Engineer: The target is the bacterial enzyme 2-amino-4-hydroxy-6-hydroxymethyldihydropteridine pyrophosphokinase. The site is an exposed strand with neighboring loops and helices, and the starting design is a 68-residue minibinder.

Target sequence: MARHIAYIGLGSNLGDRYSNLARAVDRIRQLPSTLVEGQSGNYLTAPMGPRDQPDFLNSVIGISTEMSPGGLLDALKEIEKSLGREETYRWGPRLIDIDILLYDEIVIDEEDLKIPHPRMHEREFALEPLCEIAPDALHPAMGKTVEQILRELRNK

Starting binder sequence: RDYITFRIDGLLSEEDVDELIRFAREQAARSPERRRAALSILRTLLAEGFFENEALAERARAVYRRLQ

Co-folded model of the target and the binder:
């Protein structure tokens, strides 16, 4: 049975942000044929725009799993829903966001499933924690490691 | 679209607060937008009680007031 390596981004900007991330990780550990292999520290992130938006607490975990990319996404979205007890405004506070950043070195570009995450290369709050646990991981669409992408983002 | 980020791992020790203060001052010196974001980070940490003790929290609070 084939096992795959995936990197999962976690974020929360509402309520007890630390607890929300911890609960998300606990739920991911309960997924079938899935092991958490690494976990970053937590990163408190503040937007620099003119809007008054809450800070985010972000982290990344590395998992090994036998789940397919689509099956994994479906399971992660179920966890997101079960932990988020209310809908928020699109650009307002959120309870928890769970995203697939990378899955092995594959590229998927489907309406409801995009891997690598389409915005990860622009987001220091995803790249920094990912770089902490997997600096050499390859972004297959860009042909660059996570560390290279983060360094380039910081030098702009 | 842009963000600033500060790594935390449990309650902030004296060394973490030293780093936080340096970080906040550096961000504030770079632009008004970065100052506002650094103030937001300080406010979140103070409100949620992320300091090992009150003396450390007061150090962060003093910086928050100075940068406002």
């Amino acid at each position: 049975m084939a096992r795959h390596i995936a990197y999962i981004g976690l974020g929360s900007n509402l309520g007890d942000r630390y607890s929300n991330l911890a609960r998300a990780v606990d739920r991911i550990r309960q997924l079938p044929s899935t092991l958490v292999e690494g976990q970053s520290g937590n990163y408190l992130t503040a937007p620099m725009g003119p809007r008054d938006q809450p800070d985010f607490l972000n982290s990344v975990i590395g998992i090994s799993t036998e789940m397919s990319p689509g099956g994994l996404l479906d399971a992660l979205k179920e966890i997101e829903k079960s932990l988020g007890r209310e809908e928020t405004y699109r650009w307002g506070p959120r309870l928890i966001d769970i995203d697939i950043l990378l899955y092995d070195e594959i590229v998927i570009d489907e309406e409801d499933l995009k891997i690598p995450h389409p915005r990860m290369h622009e987001r220091e709050f995803a790249l920094e924690p990912l770089c902490e646990i997997a600096p050499d991981a390859l972004h297959p669409a860009m042909g660059k490691t996570v560390e290279q992408i983060l360094r380039e983002l910081r030098n702009k | 679209r842009d963000y600033i980020t500060f790594r935390i791992d449990g309650l902030l020790s004296e060394e973490d607060v030293d780093e936080l203060i340096r970080f906040a001052r550096e961000q504030a010196a770079r632009s008004p937008e970065r100052r506002r974001a650094a103030l937001s980070i300080l406010r979140t940490l103070l409100a949620e009680g992320f300091f090992e003790n009150e003396a450390l929290a007061e150090r962060a609070r003093a910086v928050y007031r100075r940068l406002q």

How do they meet?

Analyst: The binder's strand pairs, backbone to backbone, with the target stretch from Asn42 to Met48, while its second helix lies over target Leu44 and Asp55. All structures and binding changes here are computed predictions, not measurements.

Engineer: Would changing binder arginine 22 to alanine and glutamate 48 to methionine strengthen the grip? Arg22 has no lasting target contact, while Glu48 forms a salt bridge with target Arg17.

Analyst: Yes, predicted binding strengthens, and this becomes the running best. Ala22 stays off the target, and binder Met48 only grazes target Tyr18. The salt bridge seems dispensable, but these contacts don't explain the gain.

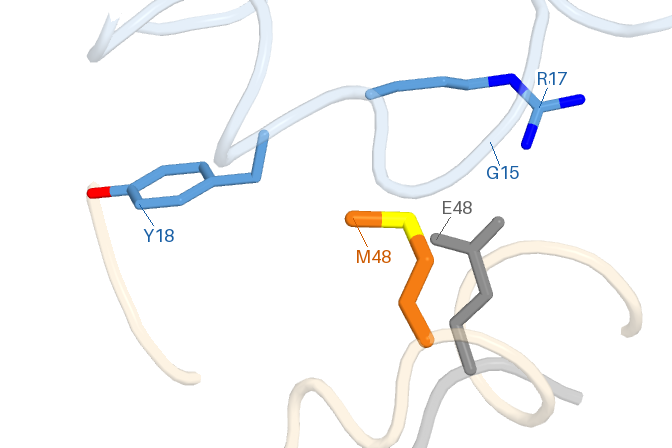
Binder glutamate 48 to methionine near target Arg17 and Tyr18, with the old side chain gray, the new one orange and target residues blue. These views use one predicted model apiece and draw its polar contacts as dashes; the text follows the consensus of the predictions, so the two can differ.

Engineer: Binder Asp9, in a loop, makes no steady contact. Is aspartate 9 to proline an improvement over the running best?

Analyst: No, it's a large predicted step backward, with no reliable placement on the target. Proline may distort the backbone just past the pairing strand.

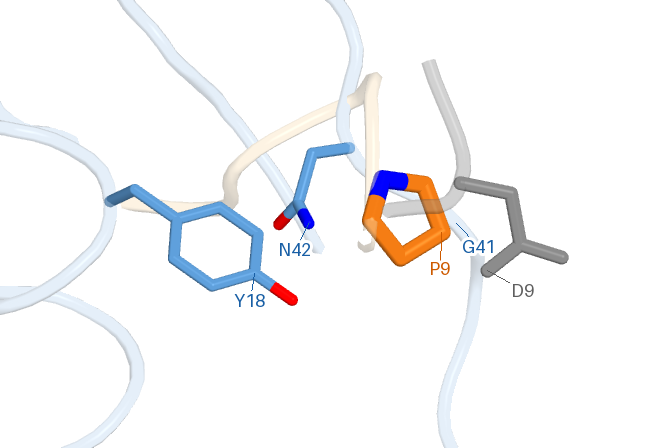
Binder aspartate 9 to proline, overlaid on the earlier pose near target Gly41 and Asn42.

Engineer: Is tyrosine 3 to glutamine, with arginine 7 to glutamine and arginine 43 to phenylalanine, an upgrade? Binder Tyr3 rests on target Thr45, Pro47 and Phe125. Arg7 lies against target Tyr43 and pairs with Glu132, while Arg43 brushes target Asp52.

Analyst: No, a severe downgrade in the prediction. Gln3 keeps only Thr45, Gln7 keeps only Tyr43, and Phe43 has no stable partner. Losing the salt bridge and aromatic packing could both contribute.

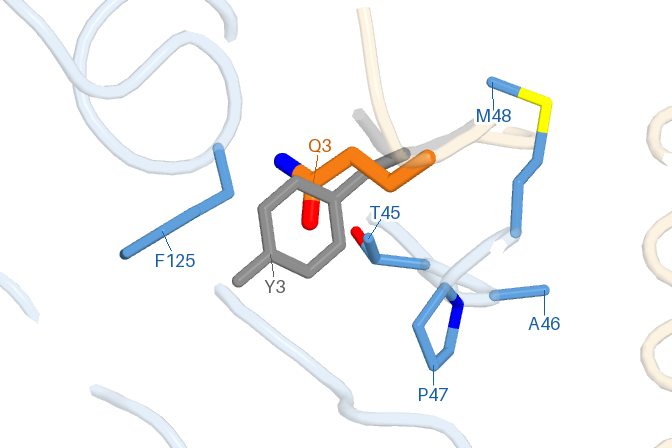
Binder tyrosine 3 to glutamine beside target Thr45, Pro47 and Phe125.

Engineer: Would arginine 1 to tyrosine, arginine 34 to phenylalanine and leucine 45 to alanine tighten the hold? Binder Arg1 skims target Gln53, while helix residues Arg34 and Leu45 sit on target Met48 and Leu44, respectively.

Analyst: No, the modelled hold weakens. Tyr1 grazes target Met48 and Gly49, Phe34 stays on that methionine, and Ala45 scarcely reaches Leu44. Binder Ile8 also loses its packing. Thinner hydrophobic cover is a plausible cause.

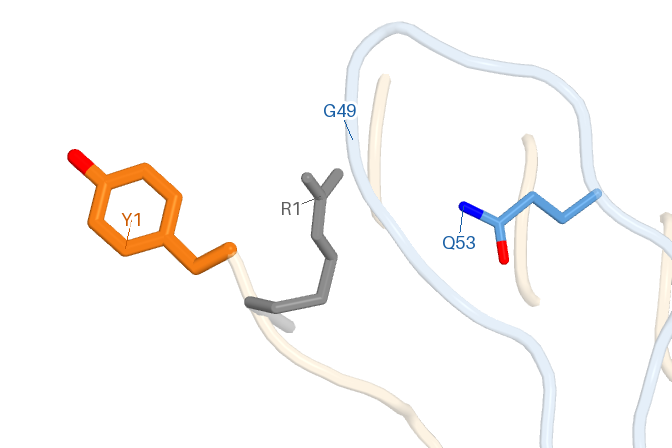
Binder arginine 1 to tyrosine near target Gly49 and Gln53.

Engineer: Does arginine 7 to methionine alone improve on the running best? That binder arginine engages target Tyr43 and Glu132.

Analyst: No, it's predicted to be far worse, and no trustworthy bound arrangement emerges. Methionine is long but neutral, suggesting that the positive charge matters.

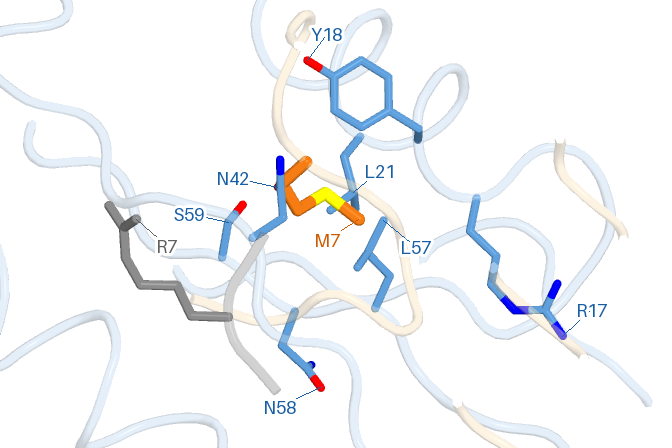
Binder arginine 7 to methionine, overlaid on the earlier pose, with target Tyr18, Asn42 and Leu57.

Engineer: Is arginine 7 to tyrosine with isoleucine 8 to phenylalanine an upgrade? Next to Arg7's salt bridge, binder Ile8 pairs with the backbone of target Asn42 and nestles against Asn42 and Leu57.

Analyst: No, a large computed downgrade, leaving the binder's position uncertain. The missing charge may again be responsible, but this pair can't separate the substitutions.

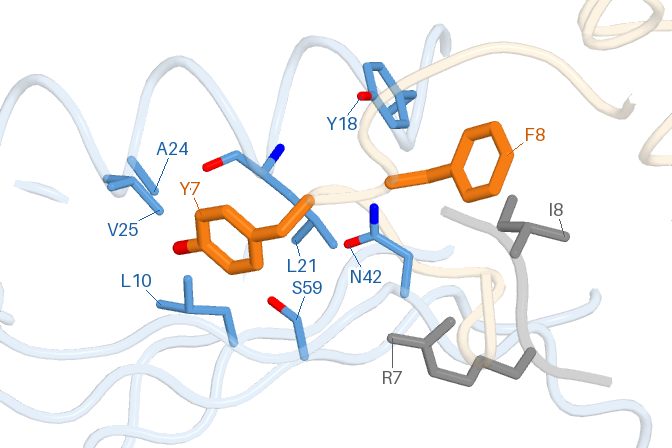
Binder arginine 7 to tyrosine and isoleucine 8 to phenylalanine, overlaid on the earlier pose, with target Tyr18 and Asn42.

Engineer: Binder Asp2 leans on target Met48, and their backbones hydrogen-bond. Would aspartate 2 to asparagine strengthen the grip?

Analyst: No, predicted binding stays roughly where it was, so Asp2 remains. Asn2 keeps both contacts, which apparently need no charge.

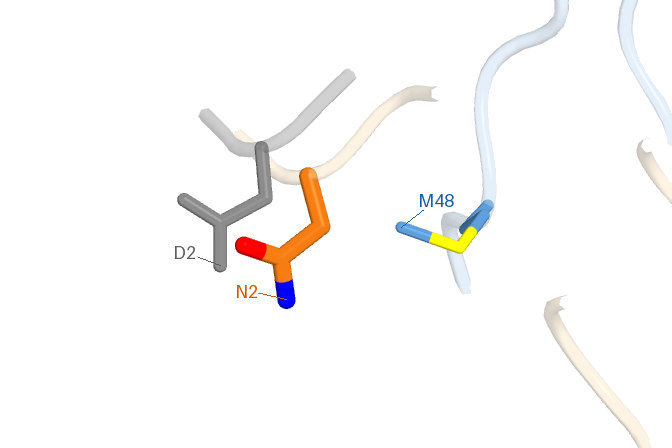
Binder aspartate 2 to asparagine beside target Met48.

Engineer: Is arginine 7 to tyrosine with aspartate 9 to asparagine an improvement? Binder Arg7 meets target Tyr43 and Glu132, while Asp9 has no regular partner.

Analyst: No, it's a predicted step backward. Tyr7 touches target Gly41, Tyr43 and Glu132, hydrogen-bonding to the last, and Asn9 brushes Gly41. Binder Ile8 shifts its packing from target Asn42 and Leu57 to Leu44. A neutral hydrogen bond probably can't replace the salt bridge.

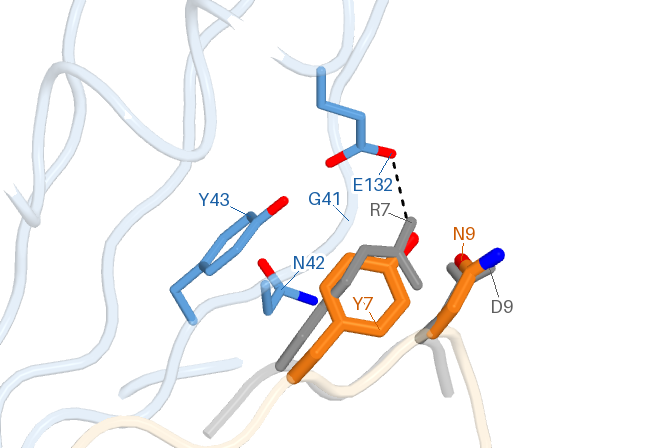
Binder arginine 7 to tyrosine and aspartate 9 to asparagine near target Gly41, Tyr43 and Glu132.

Engineer: Is isoleucine 8 to phenylalanine alone an upgrade? That binder strand residue sits against target Asn42 and Leu57.

Analyst: Yes, a predicted upgrade, and it joins the running best. Phe8 keeps those contacts, and its larger ring may fill the space better. The backbone of binder Asp9 now bonds to Asn42, although its charge nears target Glu132 and binder Tyr3 leaves target Phe125.

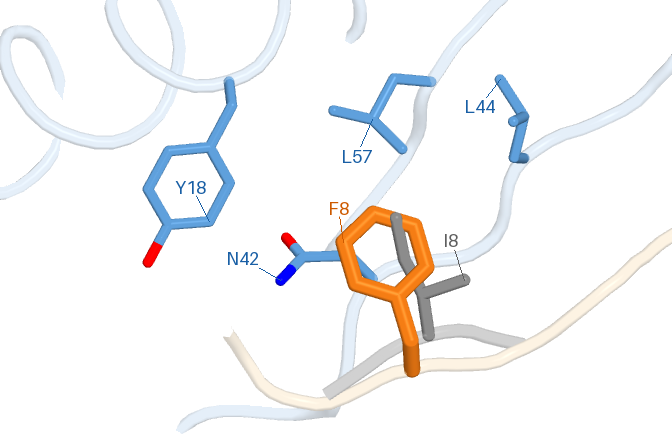
Binder isoleucine 8 to phenylalanine among target Tyr18, Asn42, Leu44 and Leu57.

Engineer: With binder Asp9 now bonded to target Asn42 and near the like-charged Glu132, would aspartate 9 to proline strengthen binding?

Analyst: No, the expected grip weakens sharply, with no dependable docking. Any relief from repulsion is probably outweighed by proline's rigid ring and missing backbone hydrogen.

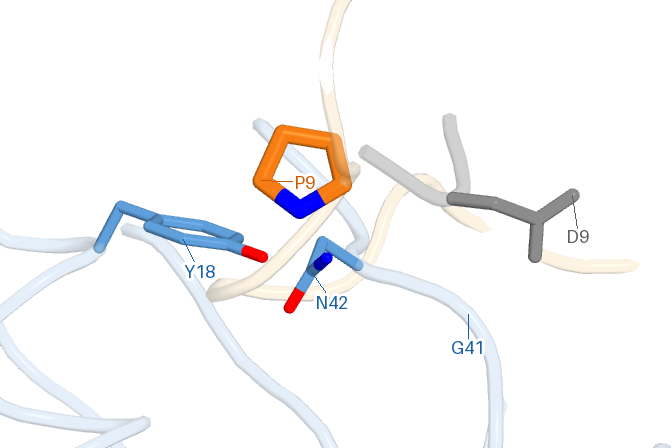
Binder aspartate 9 to proline, overlaid on the earlier pose near target Tyr18 and Asn42.

Engineer: Do arginine 7 to tyrosine, phenylalanine 8 to histidine and serine 40 to lysine improve on the running best? Binder Arg7 holds target Tyr43 and Glu132, Phe8 covers target Asn42 and Leu57, and Ser40 hydrogen-bonds to target Asp55.

Analyst: No, the prediction falls far behind and can't place the binder reliably. Lost charge at 7, added polarity at 8 and bulk at 40 could each hurt.

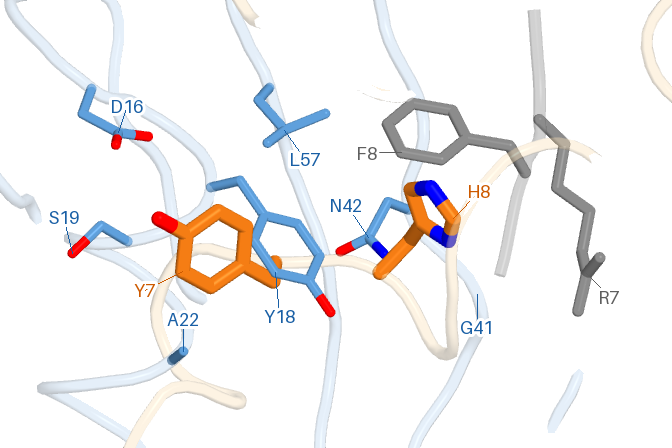
Binder arginine 7 to tyrosine and phenylalanine 8 to histidine, overlaid on the earlier pose, with target Tyr18, Asn42 and Leu57.

Engineer: Is glycine 10 to leucine, with serine 40 to asparagine and phenylalanine 50 to arginine, an upgrade? In the binder's loops, Gly10 skims target Tyr18 and Phe50 rests on it. Ser40 bonds to target Asp55.

Analyst: No, a steep modelled downgrade. Leu10 and Arg50 both contact Tyr18, while Asn40 bonds to target Asp52 and the Gln53 backbone instead. The helix gains some packing, but binder Asp9 loses its bond to target Asn42. Disturbed hydrogen bonds or lost glycine flexibility may be the cost.

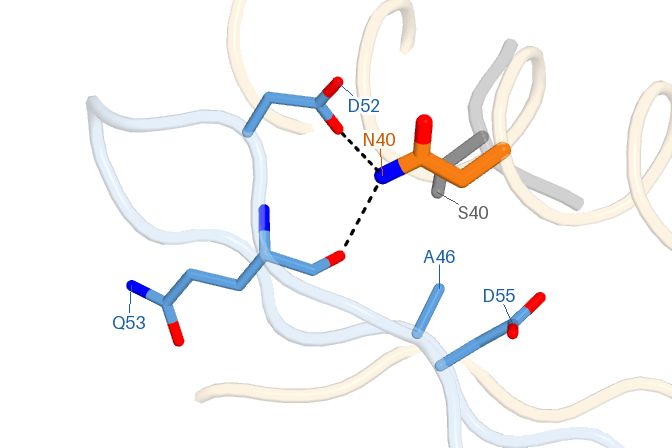
Binder serine 40 to asparagine near target Asp52, Gln53 and Asp55.

Engineer: Would arginine 1 to serine and leucine 11 to proline firm up the grip? Binder Arg1 grazes target Met48, and Leu11 has no persistent contact.

Analyst: No, computed binding hardly moves, and neither is kept. Ser1 hydrogen-bonds to target Glu124, and Pro11 stays clear. A bond at a flexible chain end may be worth little.

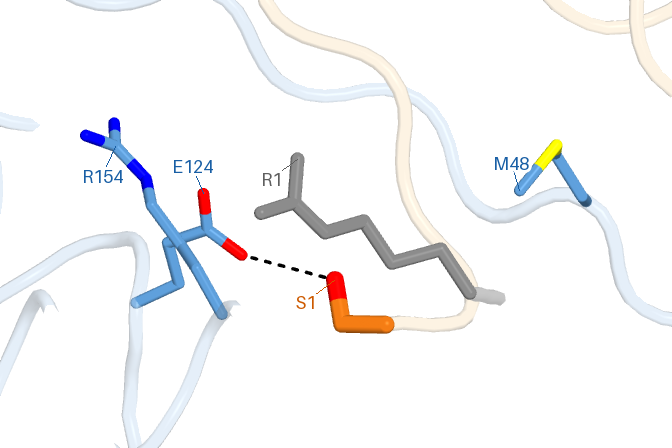
Binder arginine 1 to serine near target Met48 and Glu124.

Engineer: Is the variant with aspartate 2 to asparagine, isoleucine 4 to asparagine and phenylalanine 50 to valine an improvement? Binder Asp2 and Ile4 pair with the backbones of target Met48 and Ala46, respectively. Ile4 also presses on that methionine, and Phe50 on target Tyr18.

Analyst: No, it's a big predicted step backward, without a credible bound pose. Since Asn2 alone is tolerated, a polar residue at 4 or a shorter one at 50 is the likelier cause.

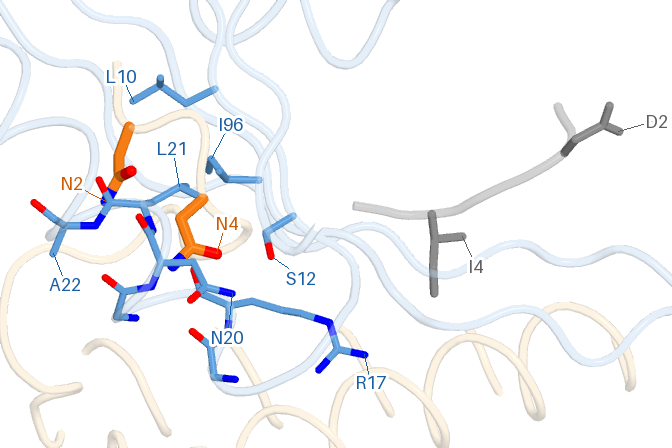
Binder isoleucine 4 to asparagine and aspartate 2 to asparagine, overlaid on the earlier pose, with target Asp16, Arg17 and Asn20.

Engineer: Is aspartate 2 to tryptophan with serine 40 to tyrosine an upgrade? Those binder residues hydrogen-bond to target Met48 and Asp55, respectively.

Analyst: No, a predicted downgrade. Trp2 keeps the backbone bond and adds packing there, but Tyr40 merely brushes target Ala46, Arg51 and Asp55. Losing serine's hydrogen bond is the likely penalty.

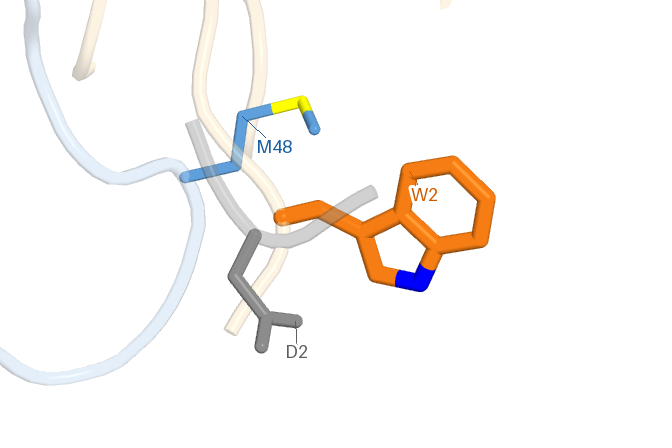
Binder aspartate 2 to tryptophan beside target Met48.

Engineer: Would arginine 1 to serine alone strengthen binding, given how lightly binder Arg1 touches target Met48?

Analyst: No, modelled binding is about level, so Arg1 stays. Ser1 only skims target Met48 and Glu124, suggesting this position contributes little.

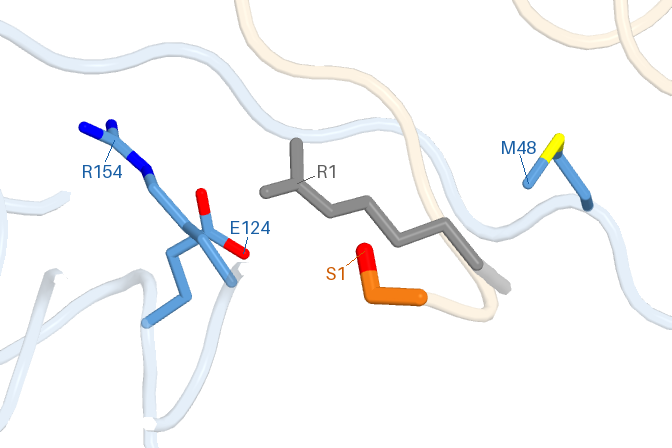
Binder arginine 1 to serine with target Met48, Glu124 and Arg154.

Engineer: Does phenylalanine 8 to isoleucine with leucine 11 to proline beat the running best? Binder Phe8 lies on target Asn42 and Leu57, while Leu11 lacks a steady partner.

Analyst: No, it's a computed step backward. Ile8 keeps the same partners and Pro11 gains none, while the backbone bond of binder Asp9 moves from target Asn42 to Tyr18. Pro11 looks harmless alongside Ser1, so the lost ring probably explains it.

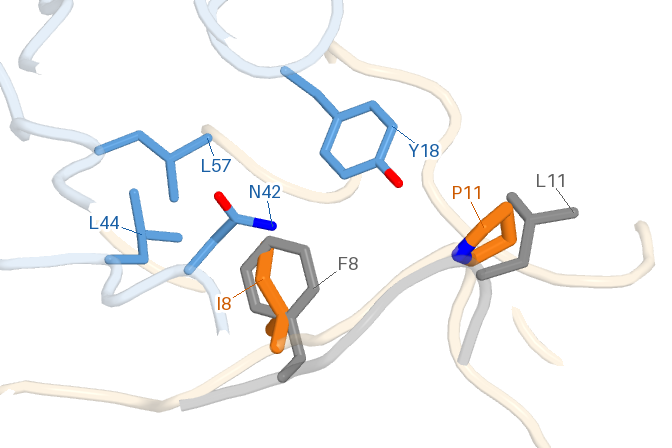
Binder phenylalanine 8 to isoleucine and leucine 11 to proline, with target Tyr18, Asn42 and Leu57.

Engineer: Is isoleucine 4 to leucine, with threonine 5 to tyrosine and isoleucine 41 to phenylalanine, an upgrade? Binder Ile4 meets target Ala46 and Met48. Thr5 touches target Tyr43 and hydrogen-bonds to Thr45, and Ile41 covers target Leu44 and Ala46.

Analyst: No, a major predicted downgrade. Leu4 preserves its contacts. Tyr5 lies against target Thr45 and Glu124 without the hydrogen bond, and Phe41 additionally reaches target Thr45 and Asp55. The larger rings may crowd the paired strands.

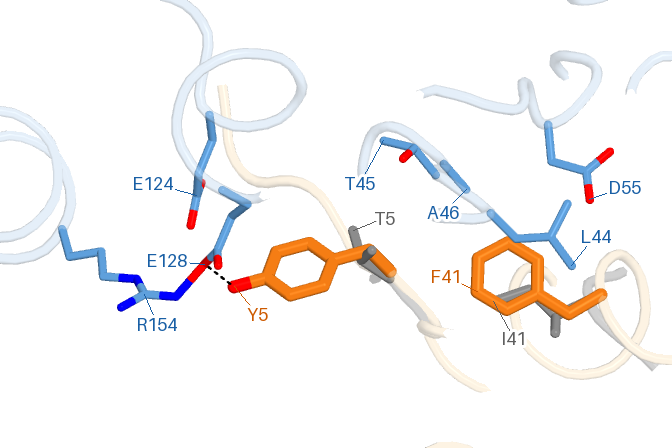
Binder threonine 5 to tyrosine and isoleucine 41 to phenylalanine near target Leu44, Thr45, Asp55 and Glu124.

Engineer: Would tyrosine 3 to asparagine, glutamate 15 to alanine and phenylalanine 50 to methionine strengthen the grip? Binder Tyr3 rests on target Thr45 and Phe50 on target Tyr18. Glu15, in the first helix, makes no lasting contact.

Analyst: Yes, predicted binding strengthens, and all three are kept. Asn3 touches target Thr45 and Pro47, Met50 stays on Tyr18, and Ala15 remains clear. Binder Phe8, Thr44 and Met48 gain packing against target Tyr18, Asp55 and Arg17, respectively. The binder may seat more snugly, though no single substitution can take the credit.

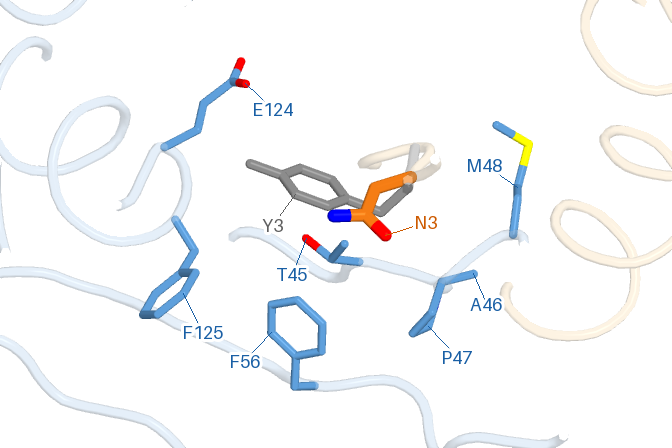
Binder tyrosine 3 to asparagine near target Thr45 and Pro47.

Engineer: Which design is best overall?

Analyst: That variant, which is predicted to bind far better than the start. It carries Asn3, Phe8, Ala15, Ala22, Met48 and Met50.

Final binder sequence: RDNITFRFDGLLSEADVDELIAFAREQAARSPERRRAALSILRTLLAMGMFENEALAERARAVYRRLQ

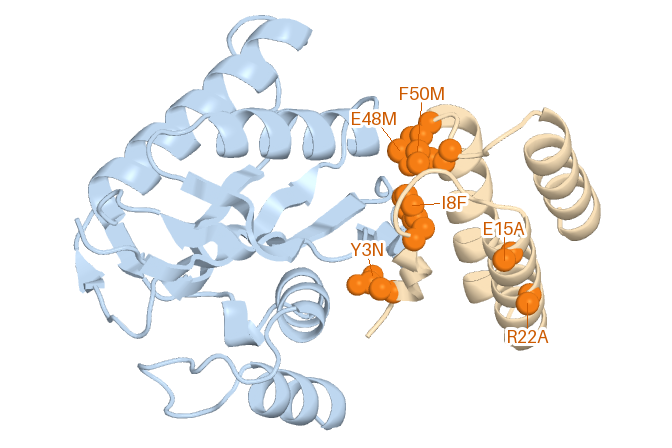
The final complex, with the target pale blue, the binder pale orange and side chains that differ from the start as orange spheres.

Engineer: What does this target want from a binder?

Analyst: The predictions favor backbone pairing from binder positions 2, 4, 6 and 8 to target Met48, Ala46, Leu44 and Asn42. The clearest side-chain preferences are arginine at 7, facing target Glu132, and phenylalanine at 8, against target Tyr18, Asn42 and Leu57.

Combined substitutions suggest, less firmly, aliphatic residues at binder 4, 41 and 45 over target Met48 and Leu44, small hydroxyl residues at binder 5 and 40 for target Thr45 and Asp55, and methionines at binder 48 and 50 around target Tyr18. On the binder, the predictions disfavor proline at 9, a neutral residue at 7, and probably extra bulk at 5, 40 or 41.